# Fitting a minibinder to the ribonuclease P protein component

A surface that mixes arginines with nonpolar side chains poses two problems at once: a binder must accommodate positive charges that prefer to stay wet while covering greasy patches right beside them. The target here, the ribonuclease P protein component from Rhodocyclales, presents such a site to a helical minibinder of 63 residues. All structures and outcomes below come from computational prediction and assessment of the interface, not from measurement.

Target sequence: MRRAGCAWESEARSGGGAPCRIQVASDQRFRRSCRLTRPADFTGVFALRRRLASAHFQLNYRPNCCRSARLGVVVPRKLAALAVHRNLLKRICRECFRSHRAGLPECDIVFRLSSRFGRPQRVEVRAEVERLLVRLCEIPAAGSR

Starting binder sequence: DKEEFARRLKEAGVLSPEAVERLYRKAKSMNDFIDLVMDHLEERGAPQKVKEKAMAIYIELNQ

Structure prediction before any mutation:
Amino acid sequence: MRRAGCAWESEARSGGGAPCRIQVASDQRFRRSCRLTRPADFTGVFALRRRLASAHFQLNYRPNCCRSARLGVVVPRKLAALAVHRNLLKRICRECFRSHRAGLPECDIVFRLSSRFGRPQRVEVRAEVERLLVRLCEIPAAGSR
Amino acid sequence: DKEEFARRLKEAGVLSPEAVERLYRKAKSMNDFIDLVMDHLEERGAPQKVKEKAMAIYIELNQ
Repeated sequence: MRRAGCAWESEARSGGGAPCRIQVASDQRFRRSCRLTRPADFTGVFALRRRLASAHFQLNYRPNCCRSARLGVVVPRKLAALAVHRNLLKRICRECFRSHRAGLPECDIVFRLSSRFGRPQRVEVRAEVERLLVRLCEIPAAGSR
Repeated sequence: DKEEFARRLKEAGVLSPEAVERLYRKAKSMNDFIDLVMDHLEERGAPQKVKEKAMAIYIELNQ
């Protein structure tokens, strides 16, 4: 028997954030439960076409049934050929996400690199990524269905 | 990688070879290609597992 019609309830058993009282301890760390890894997670986010764009990134988002935001990051090899650059971009996205998670709407979020940086610098990448997260917070009902 | 994505999509049988070629020529980038593929599959009423298969290929090639 399916419960609320939300797929995460049958798999996560509210472990995906339903009891928010455990969020305080994990808000400071990027844990596996706040990471999008399955193709179904990504298909769901991209299907809504809810997007914010910056010079180098596209932030895609979808309301989720969890009590917290979750993050996925896509960095195409053609846009960042060096592994060190891809890892740097992913790390900055995760750090910014972790720092802002408590204030983010209840959304699945995917950062997707959309143009080449050339030579990515931490300060500029971080500012760009943080600006996208702030813009997401400014959208009325971003996390509501 | 656009070319490899097209090859993988044909091999997986996610959509017809003719549709793969049409979307390949239309797509400006890998990101554009997956968006066009998902739109096509949605229009055709493809099962969720087919959409997930296409997405899995895309993620694998971009991870």

The binder meets the target mainly through its third and fourth helices. Every mutation is in the binder, and each design is compared with its parent, the best design so far.

## Pro31 and Asn39

In helix 3, Asn31 rests against target Arg112 and hydrogen-bonds to the backbone of target Leu113, while Asp39 forms a salt bridge with target Arg49. What happens with proline in place of Asn31 and asparagine in place of Asp39?

Predicted binding decreases, and the parent stays. No reliable pose emerges. Proline lacks a hydrogen-bonding side chain and asparagine lacks a charge, so either could be responsible.

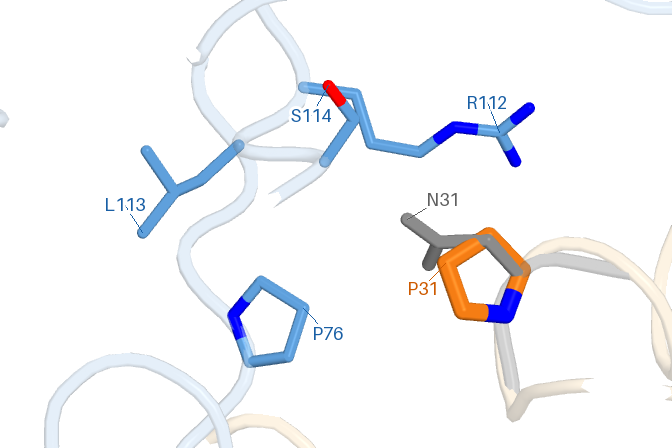
Proline (orange) in place of Asn31 (gray), overlaid on the parent's pose, with target Pro76, Arg112, Leu113 and Ser114 in blue. Here and below, any dashes link polar atoms that lie close in one sampled model; the text counts only contacts that most of the models share.

## Met34 and Val42

Also in helix 3, Ile34 grazes target Arg112, and Glu42 has no steady partner. Is methionine in place of Ile34, with valine in place of Glu42, an improvement?

Yes, a predicted improvement, and both carry forward. Met34 still grazes target Arg112, and Val42 brushes target Ala47. Binder Met38 now meets that alanine, and binder Tyr58 hydrogen-bonds to the arginine. The benefit may be indirect, and neither mutation can claim it alone.

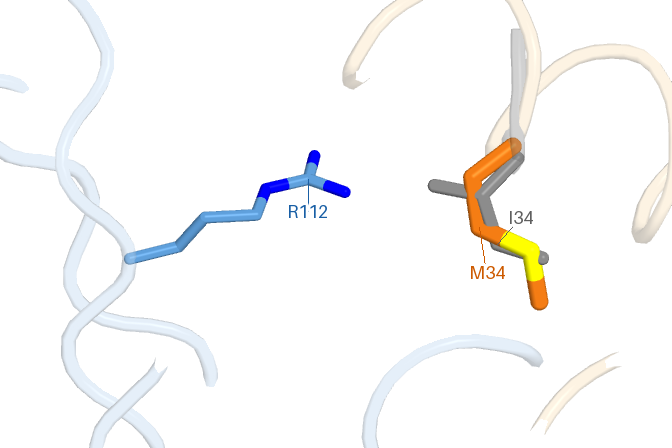
Methionine in place of Ile34 beside target Arg112, with the old binder overlaid on the new pose.

## Tyr40 and Thr59

His40 in helix 3 just reaches target Glu9, and Ile59 in helix 4 leans on target Phe42. With tyrosine in place of His40 and threonine in place of Ile59, does binding drop?

Yes, it drops sharply in the prediction, leaving no dependable pose. Small, polar threonine probably suits the phenyl ring poorly, though the tyrosine may contribute.

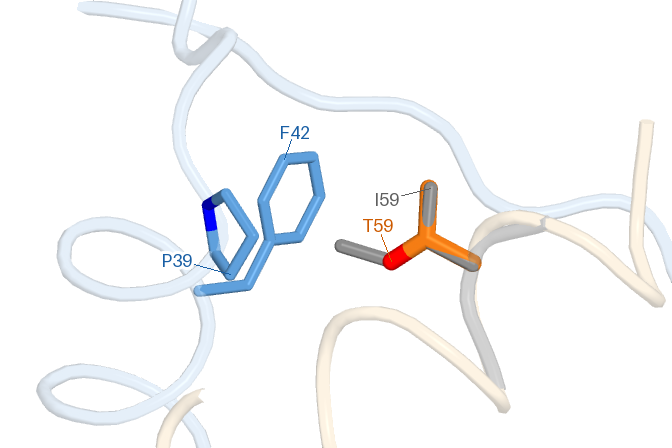
Threonine in place of Ile59, overlaid on the parent's pose near target Pro39 and Phe42.

## Ala51

Lys51 in helix 4 skims target Thr43. Is alanine in place of Lys51 enhancing, neutral or detrimental?

Neutral, by prediction, so the parent stays. Alanine keeps the faint contact, suggesting that the long, charged side chain adds little.

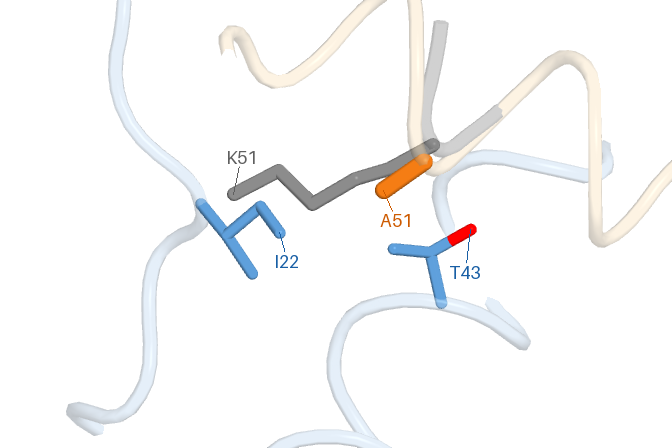
Alanine in place of Lys51, with target Ile22 and Thr43.

## Leu59

Ile59 sits against target Phe42. What happens to binding with leucine in place of Ile59?

Predicted binding increases, and this design becomes the parent. Leucine meets the same ring, so the contacts alone do not explain the gain. Its different branching may fit better or favor the helix.

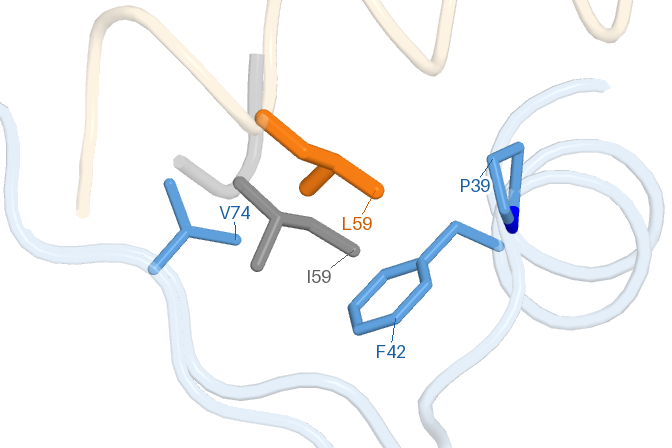
Leucine in place of Ile59, with target Pro39, Phe42 and Val74.

## Gln39 and Gly56

Binder Asp39 pairs with target Arg49, and Ala56 in helix 4 rests on target Pro39. Does glutamine in place of Asp39, with glycine in place of Ala56, improve on the parent?

No, predicted binding is on par, and neither is kept. Both contacts fade to light touches, and binder Tyr58 loses its hydrogen bond. New contacts may compensate: binder Asn31 gains a backbone hydrogen bond with target Arg112, while binder Met38 and Val42 settle against target Phe46 and Ala47, respectively.

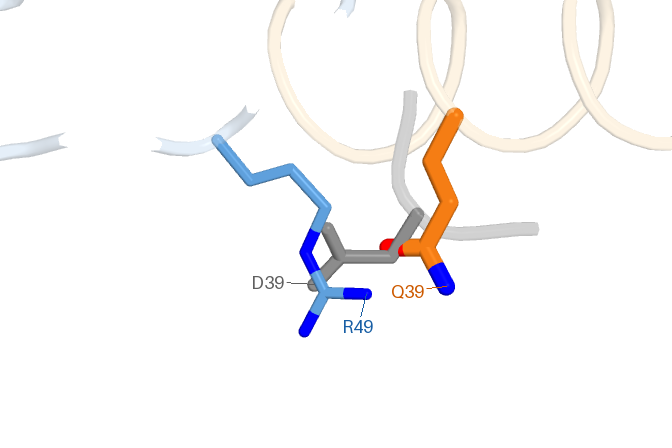
Glutamine in place of Asp39, beside target Arg49.

## Asp31 and Glu44

Asn31 engages target Arg112 and the Leu113 backbone, while Arg44 in helix 3 brushes target Trp8. Does binding drop with aspartate in place of Asn31 and glutamate in place of Arg44?

Yes, predicted binding falls steeply, with no trustworthy pose. Extra negative charge is no sure benefit near arginines. Aspartate cannot donate a side-chain hydrogen bond as asparagine can, which may matter, but its effect is not isolated.

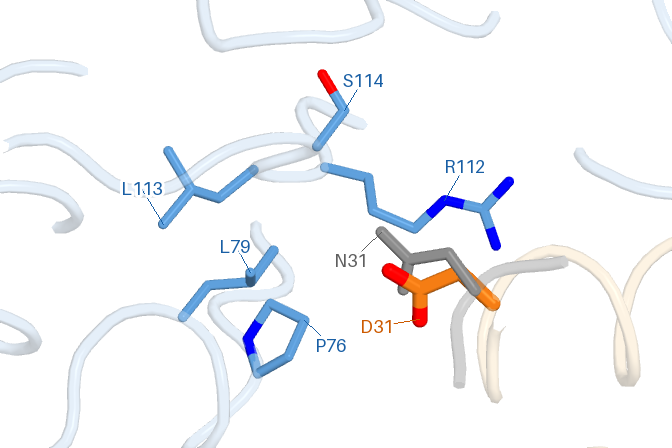
Aspartate in place of Asn31, with target Pro76, Leu79, Arg112, Leu113 and Ser114.

## Ala61 and Arg62

Near the end of helix 4, Leu61 makes a backbone hydrogen bond with target Arg77, and Asn62 lies against target Val74 and Pro76. How should we classify alanine in place of Leu61 with arginine in place of Asn62?

As strongly detrimental to predicted affinity, with the pose left uncertain. Arginine may crowd this spot or repel the target's charges, and losing leucine could unsettle the binder.

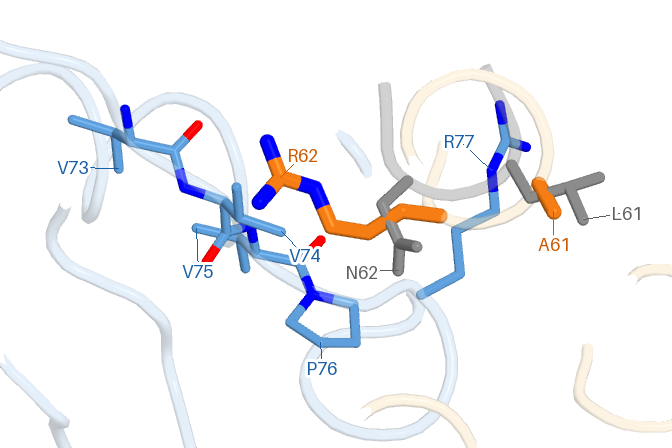
Arginine in place of Asn62 and alanine in place of Leu61, overlaid on the parent's pose beside target Val73 through Arg77.

## Ile50

Val50 in helix 4 contacts target Trp8. What does isoleucine in place of Val50 do to binding?

Predicted binding stays put, and valine remains. Isoleucine has no steady target contact, which suggests that touching this tryptophan is dispensable.

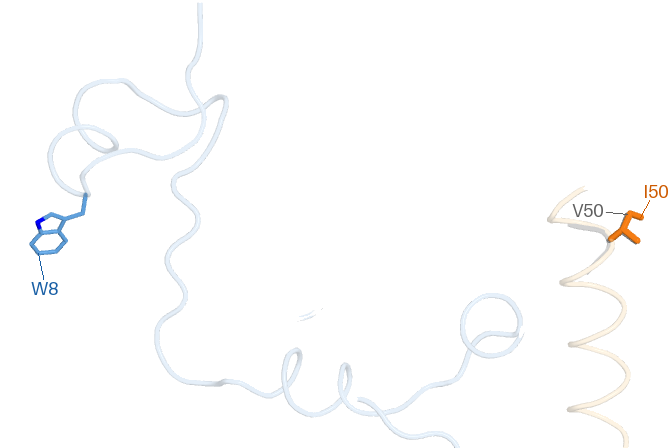
Isoleucine in place of Val50, near target Trp8.

## Ile50 and Arg60

Val50 meets target Trp8, and Glu60, farther along helix 4, grazes target Arg77. Is isoleucine in place of Val50, with arginine in place of Glu60, an improvement?

No, the design is predicted to match the parent, which stays. Neither new residue holds a target contact, so the charge reversal probably lies outside the working interface.

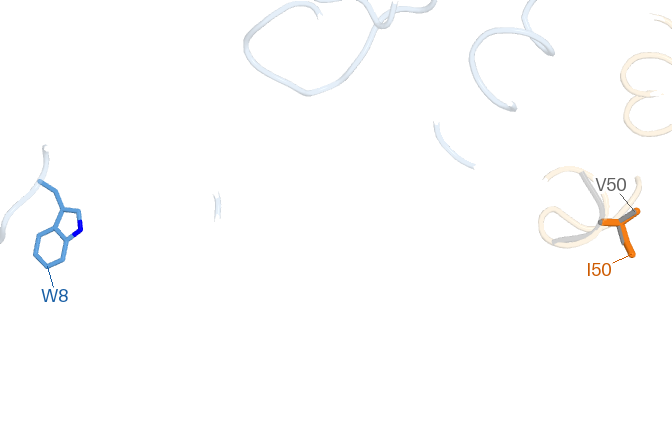
Isoleucine in place of Val50 in this paired design, near target Trp8.

## Asn44

Arg44 lightly touches target Trp8. Does asparagine in place of Arg44 lower binding?

No, computed binding holds steady, and the parent is unchanged. The touch disappears, apparently at little cost.

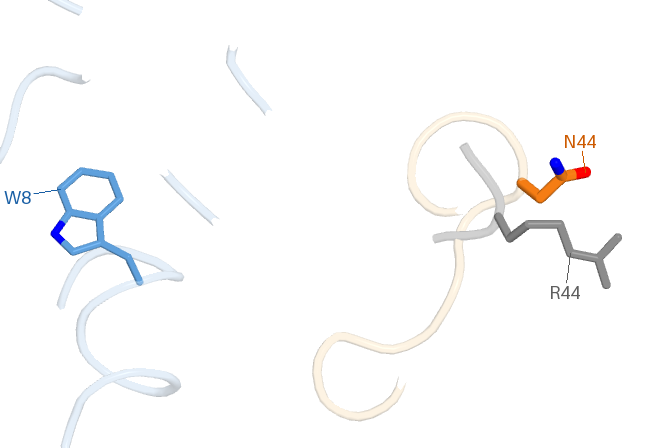
Asparagine in place of Arg44, near target Trp8.

## Phe48 and Ala63

Gln48 in helix 4 skims target Ala40 and Thr43, and terminal Gln63 brushes target Arg77, Arg86 and Lys90. Is phenylalanine in place of Gln48, with alanine in place of Gln63, enhancing, neutral or detrimental?

Enhancing, by prediction, and both join the parent. Phe48 lies firmly against target Ala40 and Thr43, while Ala63 grazes only target Arg77. Binder Asp39, Val42 and Leu59 gain packing against target Arg49, Ala47 and Pro39, respectively, while binder Met38 loses it with target Thr43, and binder Asn62 with target Val74. The ring plausibly covers nonpolar surface better than glutamine, although Ala63 may share the credit.

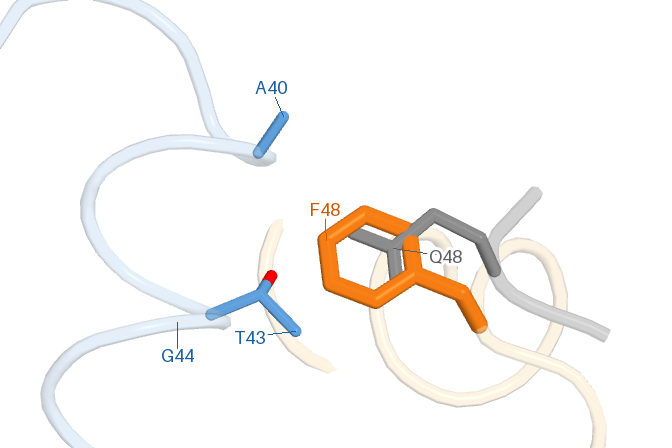
Phenylalanine in place of Gln48, with target Ala40, Thr43 and Gly44.

## Asn44 revisited

In this parent, Arg44 has no steady target partner. What happens now with asparagine in place of Arg44?

Modelled binding stays about the same, and arginine remains. Asparagine finds no partner either, as expected of a peripheral position.

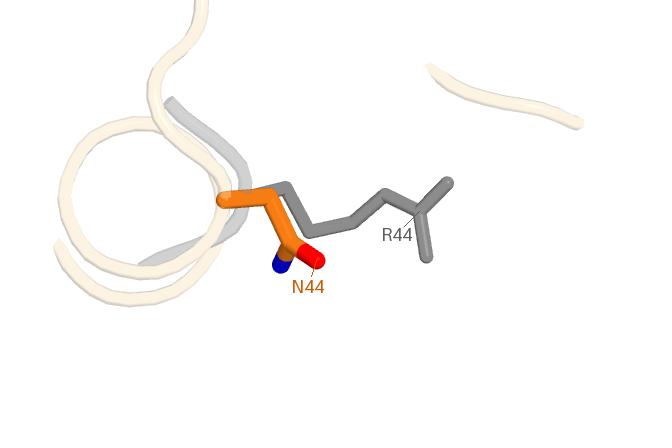
Asparagine in place of Arg44, with no target residue close enough to draw.

## Asp31 and Leu52

Asn31 contacts target Arg112 and Leu113, while Glu52 in helix 4 lies across target Pro39 and Ala40. Does aspartate in place of Asn31, with leucine in place of Glu52, improve matters?

No, it is a large predicted step backward, without a reliable pose. Both designs containing Asp31 fare badly, which casts suspicion on it without clearing leucine.

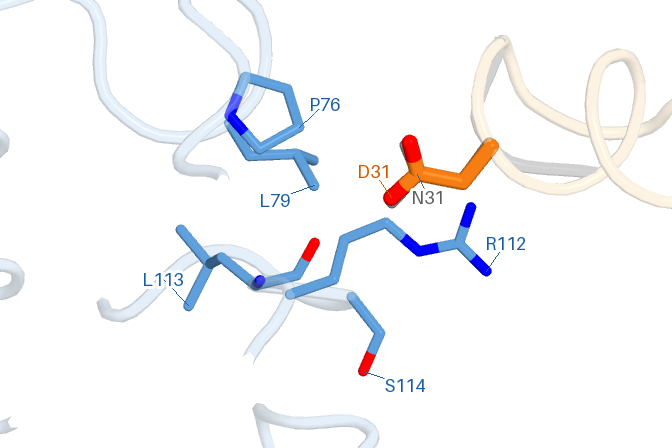
Aspartate in place of Asn31, overlaid on the parent's pose near target Arg112, Leu113 and their neighbors.

## Arg49

Binder Lys49, in helix 4, makes no lasting target contact. Does binding drop with arginine in place of Lys49?

No, it is predicted to hold steady, and lysine stays. Arginine preserves the charge and likewise finds no partner, so the interface probably changes little.

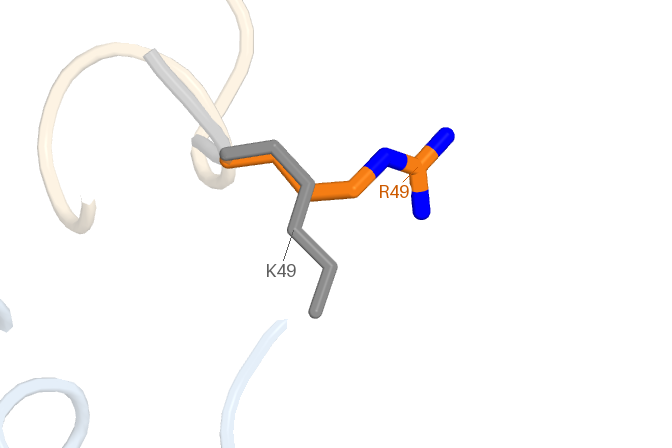
Arginine in place of Lys49, with no target residue close enough to draw.

## Tyr34

Met34 only grazes target Arg112. How should we classify tyrosine in place of Met34?

As severely detrimental to predicted binding, with no convincing pose. Both isoleucine and methionine are accommodated here, so a broad, rigid ring may not fit. A light contact need not mean spare room.

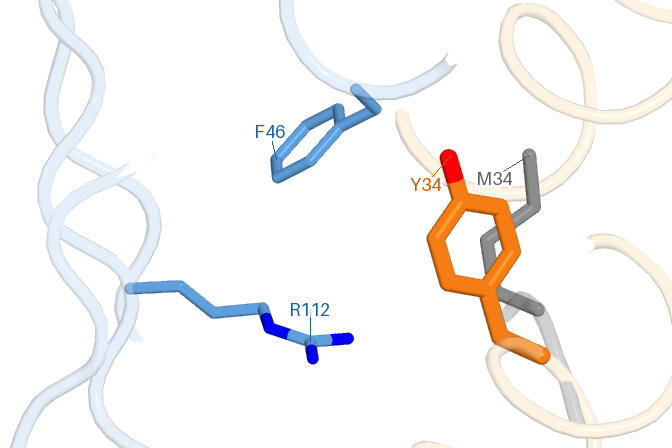
Tyrosine in place of Met34, with target Phe46 and Arg112.

## Glu35 and Val48

Asp35 in helix 3 forms a salt bridge with target Arg112, and Phe48 covers target Ala40 and Thr43. What happens with glutamate in place of Asp35 and valine in place of Phe48?

Predicted binding decreases greatly, and the pose is unresolved. Glutamate's extra carbon may misplace the charge, valine may cover too little surface, or both.

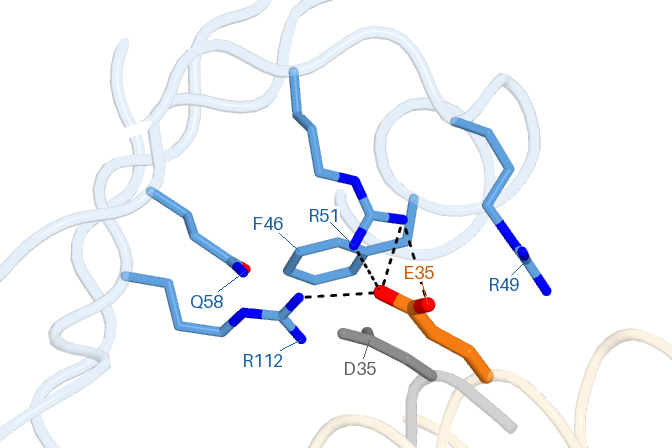
Glutamate in place of Asp35, with target Phe46, Arg49, Arg51, Gln58 and Arg112.

## Leu52 and Lys63

Glu52 rests on target Pro39 and Ala40, and Ala63 brushes target Arg77. Is leucine in place of Glu52, with lysine in place of Ala63, an improvement?

No, the prediction is far worse and offers no dependable pose. Leu52 appears in a second poor design, again with a companion mutation. It may fit badly, or lysine may repel the target's nearby positive charges.

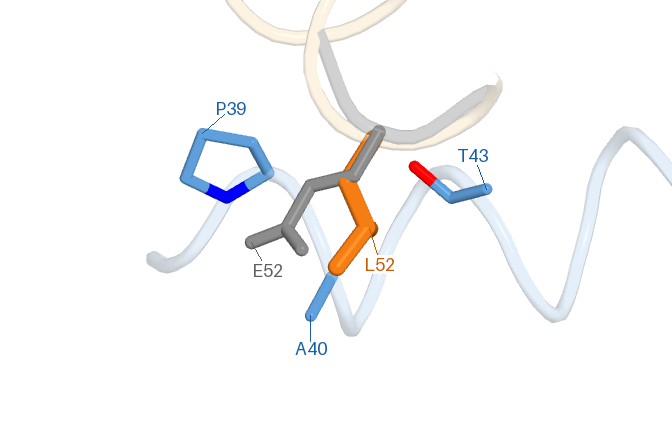
Leucine in place of Glu52, overlaid on the parent's pose near target Pro39, Ala40 and Thr43.

## Ile31 and Ile58

Asn31 meets target Arg112 and hydrogen-bonds to target Leu113. Tyr58 in helix 4 leans on target Val74 and hydrogen-bonds to the same arginine. Does binding drop with isoleucine in place of both Asn31 and Tyr58?

Yes, predicted binding drops a long way, and no reliable pose remains. Isoleucine's side chain can make neither hydrogen bond, a plausible cause, though the two losses cannot be separated.

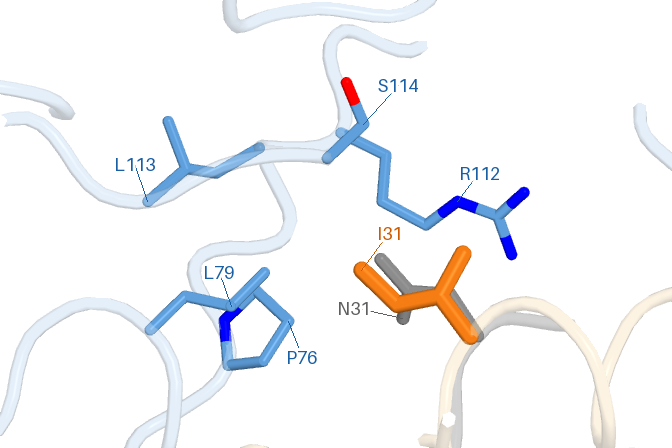
Isoleucine in place of Asn31, overlaid on the parent's pose near target Arg112, Leu113 and their neighbors.

## What this target wants from a binder

The best design carries Met34, Val42, Phe48, Leu59 and Ala63. Its interface is confidently modelled, and its predicted binding is far better than that of the starting binder.

Final binder sequence: DKEEFARRLKEAGVLSPEAVERLYRKAKSMNDFMDLVMDHLVERGAPFKVKEKAMAIYLELNA

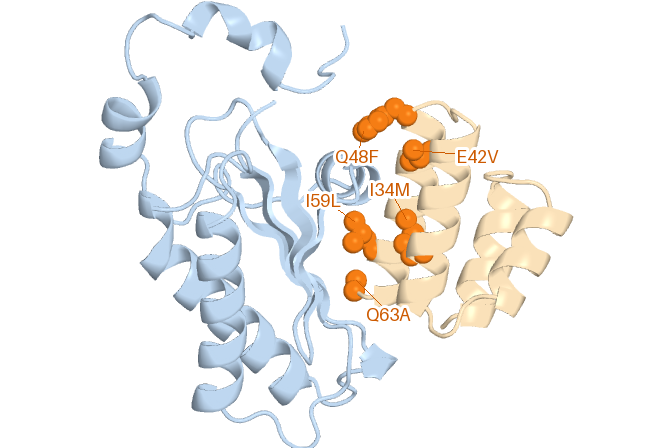
The final complex, with the target pale blue, the binder pale orange and side chains that differ from the start as orange spheres.

The predictions favor nonpolar cover for the target helix spanning Pro39 to Ala47, supplied by binder Met38, Val42, Phe48, Met55, Ala56 and Leu59. Only the preference for leucine over isoleucine at binder position 59 is an isolated gain, since the other gains come in pairs.

Beside that patch, they favor keeping specific polar groups: binder Asn31 at the target Leu113 backbone, and binder Asp35 and Tyr58 at target Arg112. Binder Glu52 and Asn62, against target Pro39 and Pro76 respectively, also seem worth retaining, though all this evidence comes from paired mutations. Binder Asp39 bridges target Arg49 and Arg51 but appears more replaceable, and binder positions 44, 49, 50, 51 and 60 each tolerate a substitution without gain.

The predictions argue against tyrosine at binder position 34 and, less certainly, against replacing Asn31, putting a small polar residue at 59 or adding positive charge at the binder's C-terminus.